# Designing an antibody Fv against a Deferribacterales TRASH domain-containing protein

Target, possibly one domain of the full protein: MLKFLITGLLIYLAFTLFRKKKVESEQKEISDSVDLVKDEICGTYVEITSPYKVKYYDKIYYFCSKECMDKFIESKKNN

Starting Fv, heavy and light variable domains: VH: EVKLVESGGDLVKPGGSLKLSCAASGFTFSDYWMSWVRQTPDKRLEWVATINDDGSYTYYPDSVKGRFTISRDNAKNTLYLQIDSLKSEDTAIYFCARVQDGLYMDYWGQGTSVTVSS VL: DIVMTQSPATLSVTPGDRVSLSCRASQTITILLHWYQQKSHESPRLLIKFAKTLESGIPSRFSGSGSGSDFTLSINSVEPEDVGVYYCQNARGPVITFGGGTKLEIK

Co-folded model of the target and the binder:
Amino acid sequence: MLKFLITGLLIYLAFTLFRKKKVESEQKEISDSVDLVKDEICGTYVEITSPYKVKYYDKIYYFCSKECMDKFIESKKNN
Amino acid sequence: EVKLVESGGDLVKPGGSLKLSCAASGFTFSDYWMSWVRQTPDKRLEWVATINDDGSYTYYPDSVKGRFTISRDNAKNTLYLQIDSLKSEDTAIYFCARVQDGLYMDYWGQGTSVTVSS
Amino acid sequence: DIVMTQSPATLSVTPGDRVSLSCRASQTITILLHWYQQKSHESPRLLIKFAKTLESGIPSRFSGSGSGSDFTLSINSVEPEDVGVYYCQNARGPVITFGGGTKLEIK
């Protein structure tokens, strides 16, 4: 029945959104407690005192190393 | 249910090559970073590779850089590890693991055994 | 690379004991440390993330503490099922390193 398939999809989507919200809440708690921000290139957190930072539009991005910072800059040239 | 199944482990001679696979199911594979971690006979854990979600970035420790190549096929929900120039030190159980932000590994496969022997 | 040193190598205890396992980093990693448990013939299992945050489904007798370079995993009342090897993991990245492990056994 199409109704059961649609209901199953909606339940699946709700579950995935709930898990995503939980992960985002944990990230914020960590960032607020120890002055850490995510390095989106290497997948971990770095101190806001890192010298490797880039302003892109109205946001400052921080990196663990020059290599990660350079990868971020390169990724934006191709967009 | 998240499931990771490694395969391709074998007995190989030094200098040889081997390609490991990890089949993923129960989650949206293309949304997650993945890693390979090996466990040597002395029970130590050693991280050997990480790949980001679309495969555009890869990371290795110096001990395996140049010999190991991590890759993924998101259409097949499969992670790979190509191991070239095999050494006796590469003898280990190789696990694939799902990686979360902060580089923790919340799900691990059961491992595949690689033995490098003359 | 950041070297992770675990002590003791082996810890023999009686069920019900409170135990503490040490993990030290060769340089500060802030709170970017995770703990894993590996039982015999099993894969590692995530216990604690970011030094003190308990992973979902892990019993509350497990706890973590520390920041910077000195970290502790505590079990407030050891159960027989807790036998295994415990590993700490540096997550300051991108290079990931593990401690050598602490084997927990029941005497």
């Amino acid at each position: 029945m199409l109704k059961f398939l649609i209901t199953g999809l909606l339940i699946y989507l709700a579950f995935t959104l709930f898990r995503k919200k939980k992960v985002e809440s944990e990230q914020k708690e960590i960032s607020d407690s120890v002055d850490l921000v995510k390095d989106e290139i290497c997948g971990t957190y770095v101190e806001i005192t890192s010298p490797y930072k880039v302003k892109y539009y109205d946001k400052i991005y921080y990196f663990c190393s020059k290599e990660c910072m350079d990868k971020f800059i390169e990724s934006k040239k191709n967009n | 249910e998240v499931k990771l199944v490694e395969s391709g482990g074998d007995l190989v001679k030094p200098g040889g090559s081997l390609k490991l696979s990890c089949a993923a199911s129960g989650f949206t594979f293309s949304d997650y970073w993945m890693s390979w971690v090996r466990q040597t006979p002395d029970k130590r854990l050693e991280w050997v590779a990480t790949i980001n979600d679309d495969g555009s970035y890869t990371y290795y420790p110096d001990s395996v850089k140049g010999r190991f190549t991590i890759s993924r096929d998101n259409a097949k929900n499969t992670l790979y590890l190509q191991i070239d120039s095999l050494k006796s030190e590469d003898t280990a159980i190789y696990f694939c693991a799902r990686v979360q932000d902060g580089l923790y590994m919340d799900y691990w496969g059961q491992g595949t055994s690689v033995t490098v022997s003359s | 690379d950041i070297v992770m040193t675990q002590s003791p190598a082996t810890l023999s205890v009686t069920p019900g004991d409170r135990v503490s396992l040490s993990c030290r980093a060769s340089q500060t990693i802030t709170i970017l440390l995770h703990w894993y448990q590996q039982k015999s013939h099993e894969s590692p299992r995530l216990l604690i993330k970011f030094a003190k945050t308990l992973e979902s489904g892990i019993p509350s007798r497990f706890s973590g503490s520390g920041s910077g370079s000195d970290f502790t995993l505590s079990i407030n009342s050891v159960e027989p099922e807790d036998v295994g090897v415990y590993y700490c993991q540096n997550a300051r990245g991108p290079v990931i390193t593990f401690g050598g492990g602490t084997k927990l056994e029941i005497k």

The starting Fv sat over the target's Ile41–Cys42 loop and the adjoining strand, Gly43 to Glu47, with further contacts on Lys38 and nearby helices. Residues are numbered sequentially along each chain, and those without a heavy-chain or light-chain label belong to the target.

All structures and binding outcomes here were computed by a prediction model, not measured. Each trial was compared with the baseline, the best design up to that point.

## 1. Heavy-chain W33R

Heavy-chain Trp33, in CDR-H1, lay against Ile41, Cys42 and Gly43. Arginine was predicted to strengthen binding greatly and entered the baseline. It still touched Cys42 and now hydrogen-bonded to the backbone of Glu40, Ile41 and Cys42. Its several donors probably suited the loop's carbonyls, outweighing losses that included the salt bridge from light-chain Arg92 to Glu47.

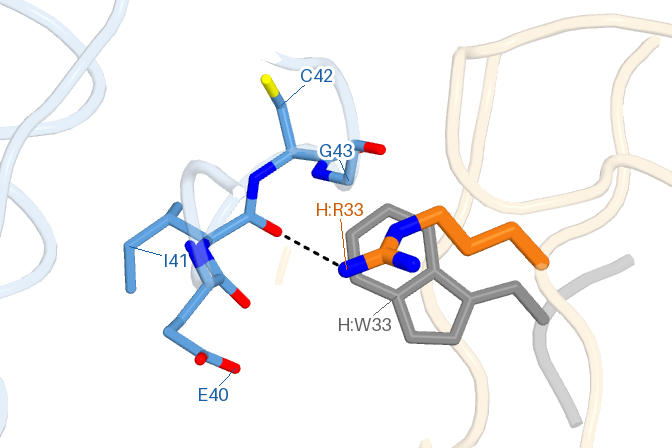
Heavy-chain W33R beside Glu40 to Gly43, with the old side chain gray, the new one orange and target residues blue. These views use one predicted model apiece and draw its polar contacts as dashes; a bond that most other predictions lack is treated as absent in the text.

## 2. Heavy-chain D101W

In CDR-H3, heavy-chain Asp101 formed a salt bridge with Lys38. Tryptophan left predicted binding about the same, and the baseline stood. The indole spread over Gln27, Lys38, Glu40, Gly43 and Tyr45, so broader packing may have just repaid the lost charge pair.

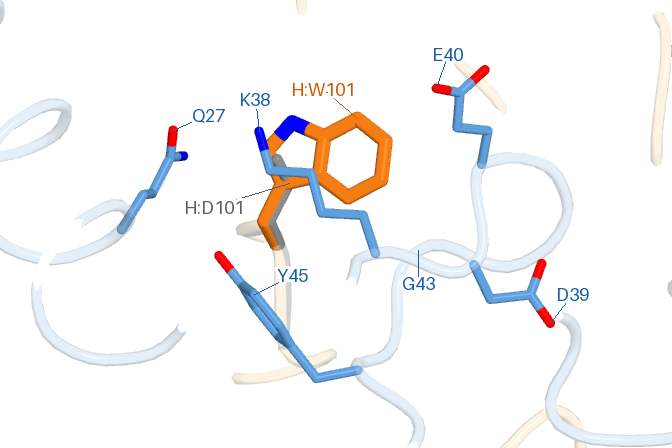
Superposed view of heavy-chain D101W with Gln27, Lys38, Glu40, Gly43 and Tyr45.

## 3. Heavy-chain L103P

Heavy-chain Leu103, also in CDR-H3, rested on Gly43 and Thr44. Proline was predicted to weaken binding sharply. It kept Thr44 but lost Gly43. Its rigid ring may also have strained the loop next to heavy-chain Gly102, whose backbone bonded to that of Gly43.

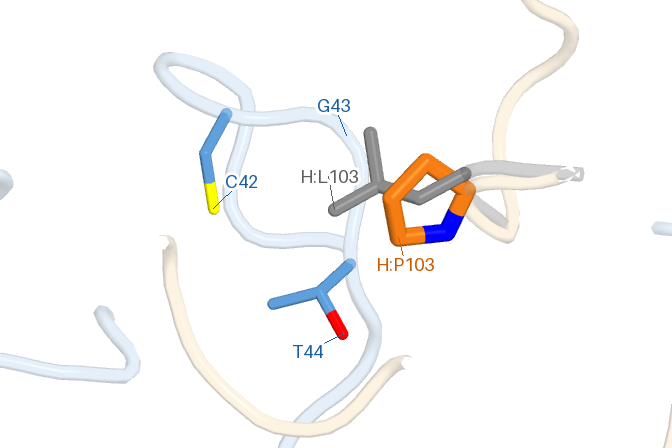
Superposed view of heavy-chain L103P with Cys42, Gly43 and Thr44.

## 4. Heavy-chain Y59F + light-chain T30H

Heavy-chain Tyr59, in CDR-H2, touched Cys42, Glu67 and Lys71, while light-chain Thr30, in CDR-L1, touched Glu47. The pair was predicted to strengthen binding and was carried forward. The phenylalanine added Ile41 and Cys68, and the histidine hydrogen-bonded to Glu47. Shedding a hydroxyl may have suited the nonpolar patch, but either mutation could have supplied the gain.

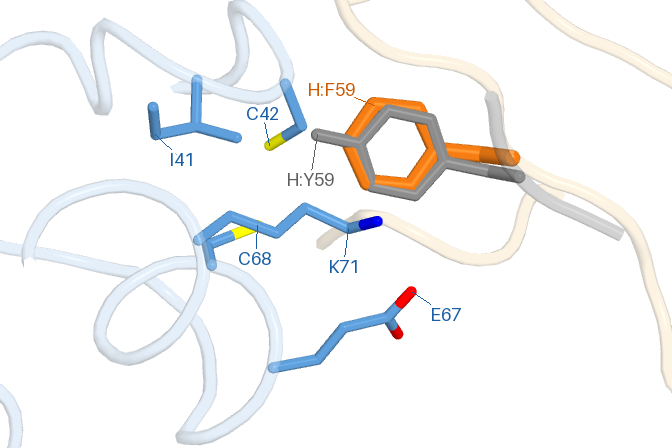
Heavy-chain Y59F among Ile41, Cys42, Glu67, Cys68 and Lys71.

## 5. Heavy-chain Y57W + Q100E

Heavy-chain Tyr57, in CDR-H2, leaned on Ile41 and Lys71 and hydrogen-bonded to Ser75; heavy-chain Gln100, in CDR-H3, had no stable contact. Together the mutations were predicted to weaken binding. Tryptophan kept the packing but lost the Ser75 bond, while glutamate formed salt bridges with Arg19 and Lys22. This trial alone could not separate their effects.

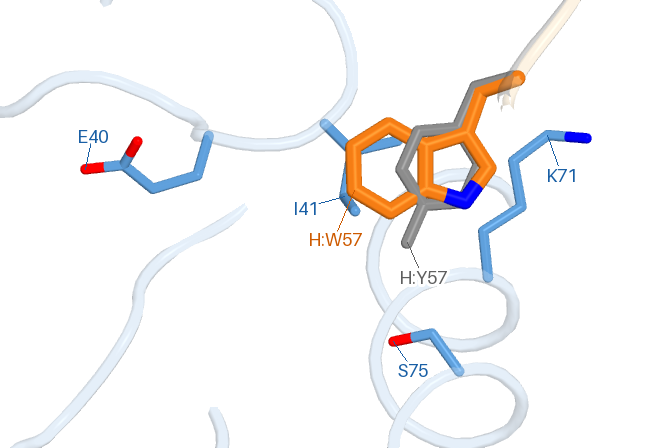
Superposed view of heavy-chain Y57W with Glu40, Ile41, Lys71 and Ser75.

## 6. Heavy-chain F59Y + L103M

This trial restored the hydroxyl to heavy-chain Phe59, on the patch around Cys42, and replaced heavy-chain Leu103, on Gly43 and Thr44. Predicted binding weakened greatly. Tyrosine lost Ile41 and Glu67, and light-chain Pro94 left Cys42 and Cys68. Methionine kept leucine's partners, but an earlier baseline had accommodated the tyrosine, so the longer, unbranched side chain may have contributed.

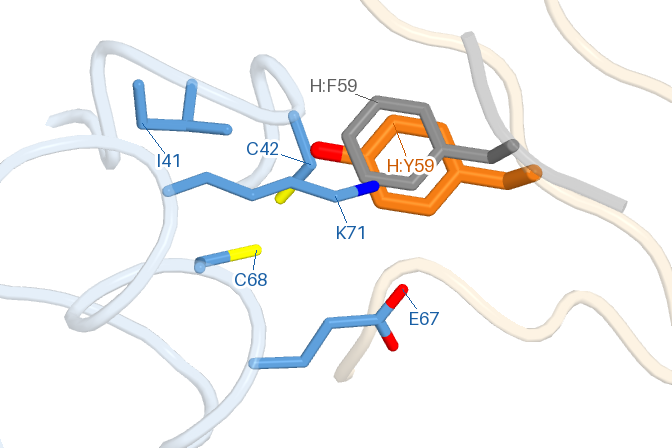
Heavy-chain F59Y among Ile41, Cys42, Glu67, Cys68 and Lys71.

## 7. Heavy-chain L103K + light-chain F50L

Heavy-chain Leu103 covered Gly43 and Thr44, and light-chain Phe50, in CDR-L2, lay on Tyr45. A large weakening of binding was predicted. The lysine shifted to Cys42 and Thr44, and the new leucine held no lasting contact. Placing a charge against an uncharged surface and removing an aromatic partner for Tyr45 were both plausible costs.

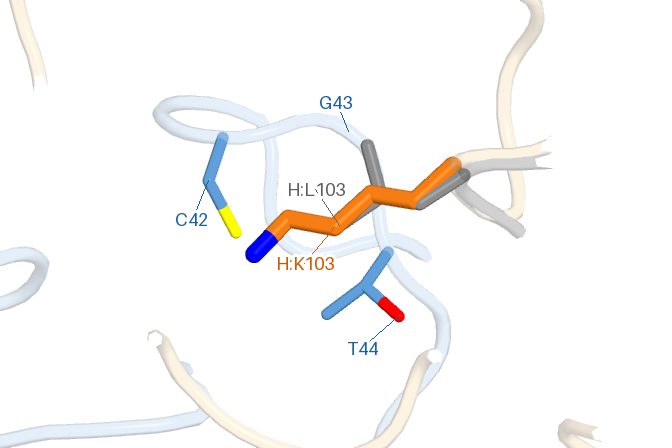
Heavy-chain L103K beside Cys42, Gly43 and Thr44.

## 8. Heavy-chain D101N + light-chain A91S + G93V

Heavy-chain Asp101 paired with Lys38 and touched Tyr45. In CDR-L3, light-chain Ala91 made a backbone hydrogen bond to Thr44, and light-chain Gly93 grazed Thr44 and Cys64. The combination was predicted to weaken binding severely, and no reliable pose emerged. Asparagine removed a charge without adding surface, and valine may have distorted the loop, but these explanations remained conjecture.

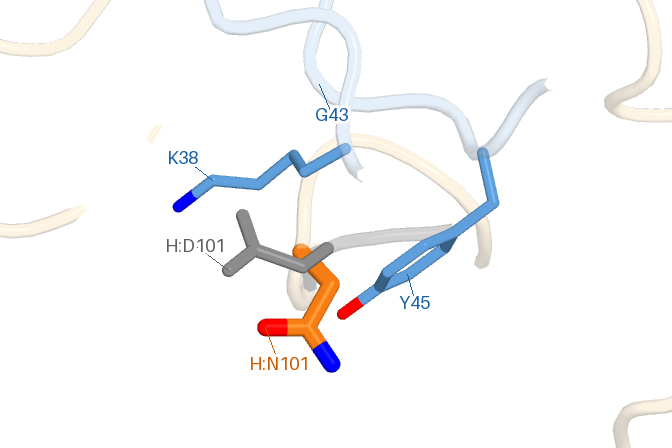
Superposed view of heavy-chain D101N with Lys38, Gly43 and Tyr45.

## 9. Heavy-chain F59R + light-chain R92S + P94M

Heavy-chain Phe59 and light-chain Pro94 both packed against Cys42 and Cys68, while light-chain Arg92 brushed Thr44 and Cys64. Binding was predicted to be much weaker. The new arginine retained only Cys42, the methionine moved to Ser65, and the serine scarcely reached Thr44. Two flexible side chains probably covered the cysteine patch less well than two compact rings.

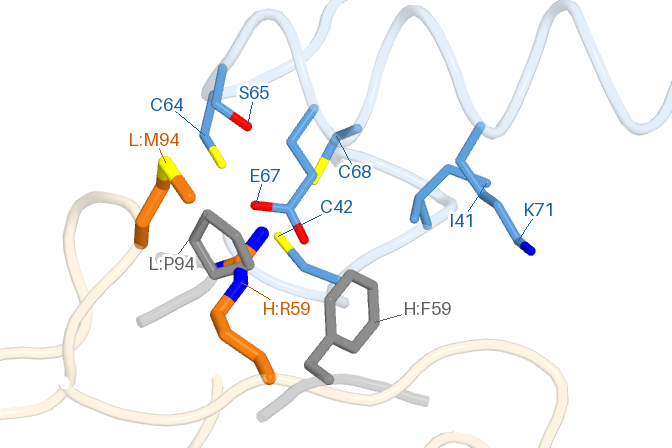
Heavy-chain F59R and light-chain P94M around Ile41, Cys42, Ser65, Cys68 and Lys71.

## 10. Heavy-chain Q100E

Heavy-chain Gln100, which had no regular partner, was now mutated alone. Glutamate was predicted to weaken binding. It again bridged to Arg19 and Lys22, and CDR-H1 gained contacts with Tyr12, Thr16 and Arg19, so the contacts did not explain the loss. Stripping water from the charges may have cost more than pairing returned. This mutation could have accounted for trial 5 by itself.

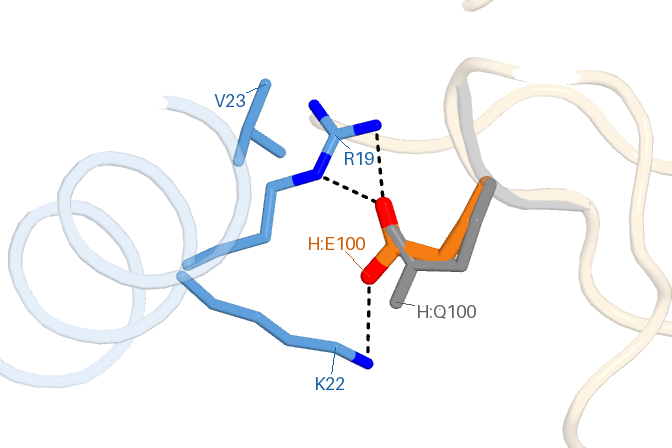
Superposed view of heavy-chain Q100E with Arg19, Lys22 and Val23.

## 11. Heavy-chain S30D + D31Q + D101W

Heavy-chain Ser30 and Asp31, in CDR-H1, had no stable contacts, while heavy-chain Asp101 held Lys38 and touched Tyr45. This set was predicted to strengthen binding greatly and became the baseline.

The new aspartate hydrogen-bonded to Tyr12, and the glutamine to Tyr12 and Thr16, with a backbone bond involving Arg19. Heavy-chain Thr28 settled on Tyr12 and Phe15, and heavy-chain Tyr32 on Arg19. The tryptophan covered Val23, Lys38, Glu40, Gly43 and Tyr45. Because D101W alone had been neutral on an earlier baseline, the hold on the Tyr12 helix probably mattered, though the mutations may have cooperated.

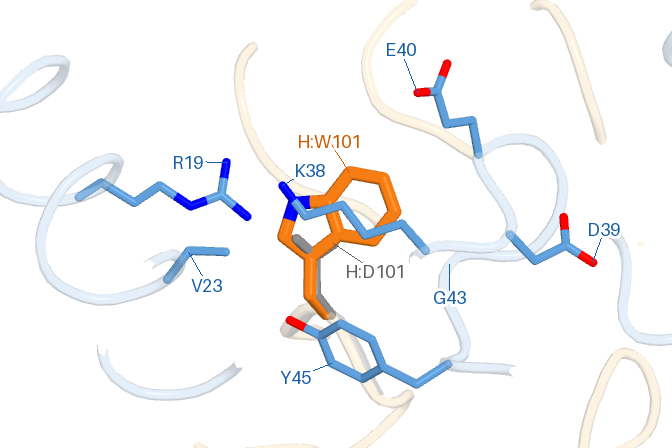
Superposed view of heavy-chain D101W with Arg19, Val23, Lys38, Glu40, Gly43 and Tyr45.

## 12. Heavy-chain Y32D + Y57R + light-chain I31M

Heavy-chain Tyr32 lay on Arg19, heavy-chain Tyr57 on Ile41, Lys71 and Ser75, and light-chain Ile31 on Ile30 and Leu36. Predicted binding weakened drastically, with no dependable placement of the Fv. Two aromatic surfaces had gone, and arginine may have been repelled by Lys71, but no single cause could be assigned.

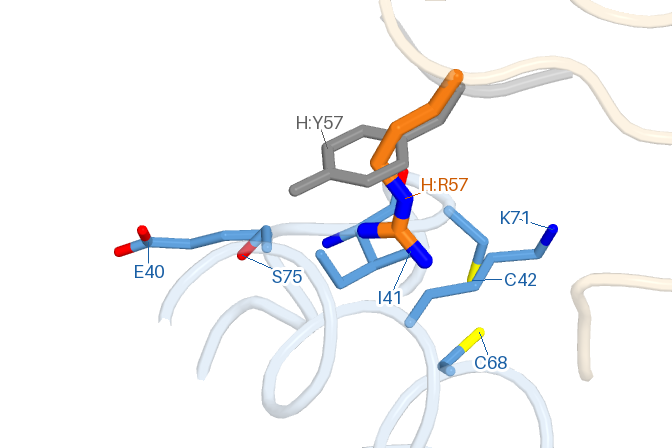
Superposed view of heavy-chain Y57R with Ile41, Cys42, Lys71 and Ser75.

## 13. Heavy-chain R33I + light-chain I31V + R92V

Heavy-chain Arg33 bonded to the backbone from Glu40 to Cys42, light-chain Ile31 touched Ile30 and Leu36, and light-chain Arg92 skimmed Thr44 and Cys64. These mutations were predicted to weaken binding. All three replacements made only glancing contact. Isoleucine's side chain cannot donate hydrogen bonds, a likely cost, and the shorter valine at light-chain position 31 no longer reached Ile30.

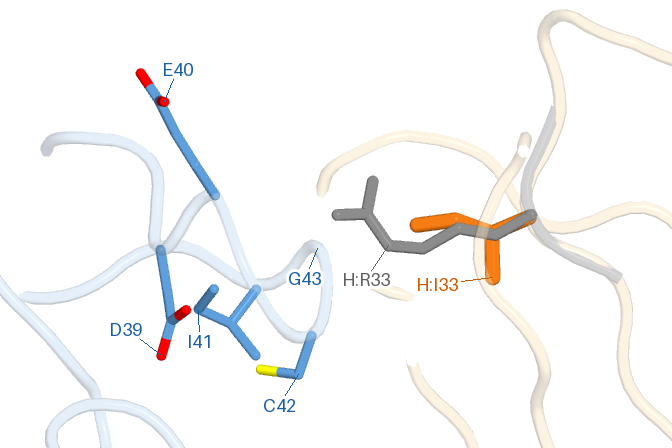
Heavy-chain R33I beside Asp39 to Gly43.

## 14. Heavy-chain Y104N + light-chain P94L

Heavy-chain Tyr104, in CDR-H3, hydrogen-bonded to Lys22 and Glu26, and light-chain Pro94 sat on Cys42 and Cys68. The pair was predicted to weaken binding greatly and left the pose uncertain. Asparagine may have been too short to reach the helix, and leucine may have loosened CDR-L3.

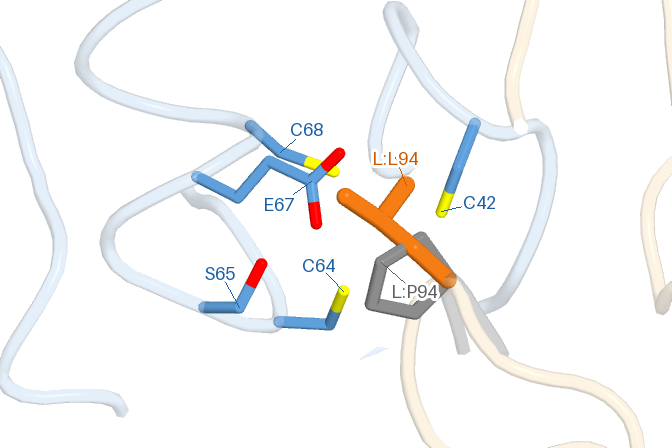
Superposed view of light-chain P94L with Cys42, Cys64, Ser65, Glu67 and Cys68.

## 15. Light-chain I31W + L32V

In CDR-L1, light-chain Ile31 touched Ile30 and Leu36, and light-chain Leu32 touched Tyr45. The prediction was for far weaker binding. Tryptophan kept only Leu36, and valine hardly reached Thr44 and Tyr45. CDR-H1 also lost contacts with Tyr12 and Phe15, suggesting that a poor local fit had shifted the wider interface.

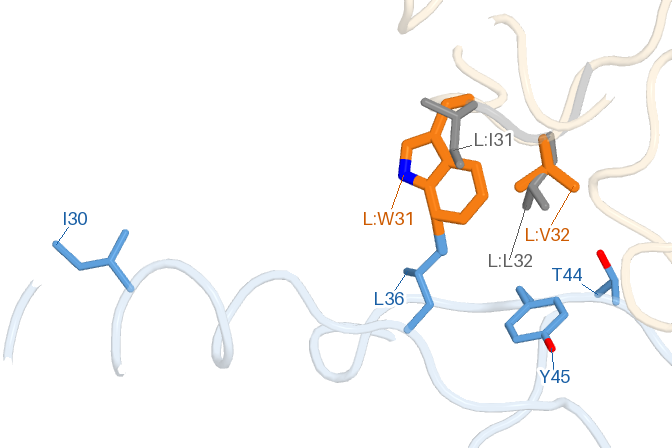
Light-chain I31W and L32V with Ile30, Leu36, Thr44 and Tyr45.

## 16. Heavy-chain R33H + F59L + Y104E

Heavy-chain Arg33 gripped the loop backbone, heavy-chain Phe59 covered Ile41, Cys42, Glu67 and Lys71, and heavy-chain Tyr104 bonded to Lys22 and Glu26. Replacing all three was predicted to weaken binding sharply, and no trustworthy complex resulted. Histidine lacks arginine's reach, leucine is smaller than phenylalanine, and glutamate could repel Glu26; any of these might have contributed.

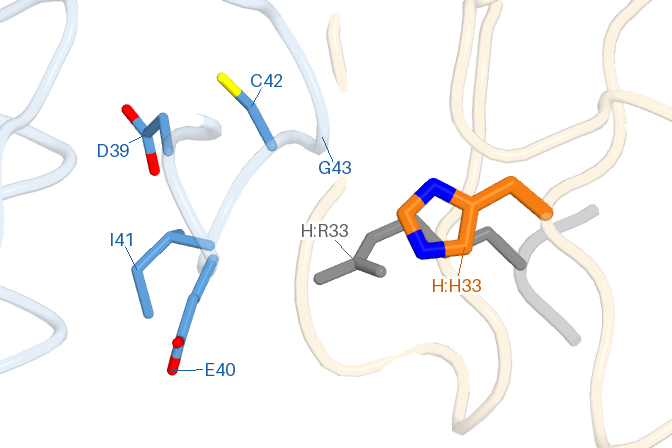
Heavy-chain R33H beside Asp39 to Gly43.

## 17. Heavy-chain Y32D + Y57F + L103W

Heavy-chain Tyr32 rested on Arg19, heavy-chain Tyr57 hydrogen-bonded to Ser75, and heavy-chain Leu103 packed against Gly43 and Thr44. Binding was predicted to weaken greatly, and the model found no convincing pose. Phenylalanine lacked the hydroxyl for Ser75, and tryptophan may have crowded the strand. Y32D, shared with trial 12, was also suspect but was never isolated.

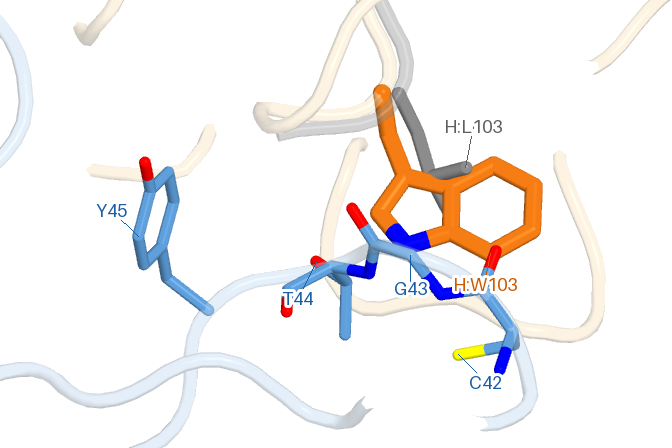
Superposed view of heavy-chain L103W with Cys42 to Tyr45.

## 18. Light-chain F50D

Light-chain Phe50 lay against Glu26, Ile30 and Tyr45. Aspartate was predicted to weaken binding markedly, by a large margin. It made no persistent contact, and CDR-H1 again lost contacts with Tyr12 and Phe15. Since leucine had also lost Tyr45 here, the ring's shape probably mattered, and a negative charge near Glu26 may have added to the penalty.

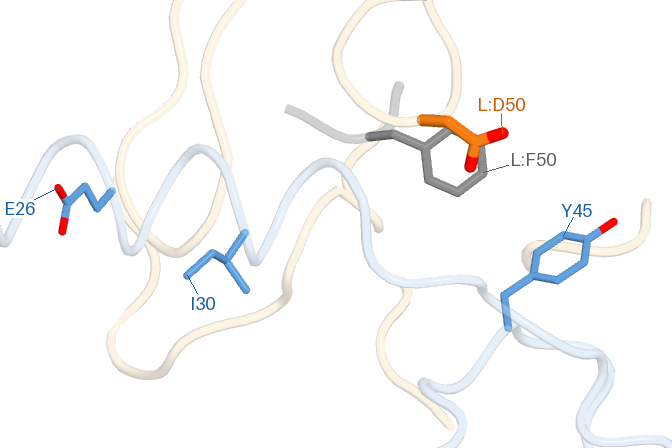
Light-chain F50D with Glu26, Ile30 and Tyr45.

## The best design

The design from trial 11 was the best overall, with a confidently modelled interface and much stronger predicted binding than the start. It carried heavy-chain S30D + D31Q + W33R + Y59F + D101W and light-chain T30H.

Final Fv: VH: EVKLVESGGDLVKPGGSLKLSCAASGFTFDQYRMSWVRQTPDKRLEWVATINDDGSYTFYPDSVKGRFTISRDNAKNTLYLQIDSLKSEDTAIYFCARVQWGLYMDYWGQGTSVTVSS VL: DIVMTQSPATLSVTPGDRVSLSCRASQTIHILLHWYQQKSHESPRLLIKFAKTLESGIPSRFSGSGSGSDFTLSINSVEPEDVGVYYCQNARGPVITFGGGTKLEIK

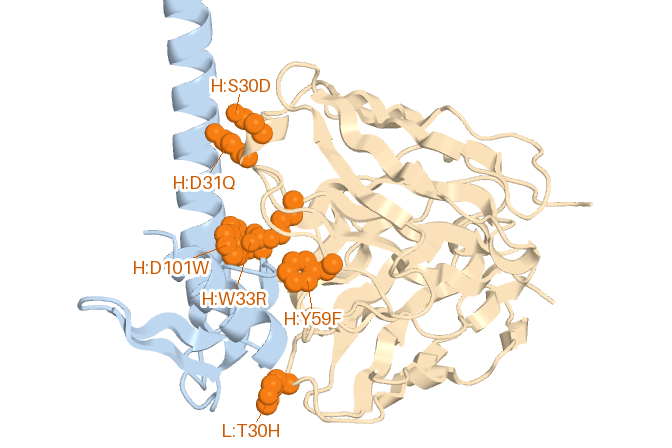
The final complex, with the target pale blue, the binder pale orange and mutated side chains as orange spheres.

## What this target wants from a binder

The predictions favored a hold centered on Glu40 to Tyr45. The clearest evidence came from single mutations: heavy-chain Arg33 offered long-reaching donors to the loop backbone, heavy-chain Leu103 gave a branched nonpolar fit on Gly43 and Thr44, and light-chain Phe50 set a ring against Ile30 and Tyr45. Backbone bonds from heavy-chain Gly102 and light-chain Ala91 also persisted from start to finish.

Evidence from combined mutations favored compact rings, heavy-chain Phe59 and light-chain Pro94, around Cys42, and medium aliphatic side chains at light-chain positions 31 and 32. It also supported tyrosines at heavy-chain positions 32, 57 and 104. The best design added hydrogen-bonding partners for Tyr12 and Thr16 at heavy-chain positions 30 and 31, one for Glu47 at light-chain position 30, and a broad aromatic at heavy-chain position 101.

The predictions argued against proline at heavy-chain position 103, where methionine, lysine and tryptophan also appeared only in much weaker designs. They disfavored aspartate at light-chain position 50 and glutamate at heavy-chain position 100, where new salt bridges came with weaker predicted binding.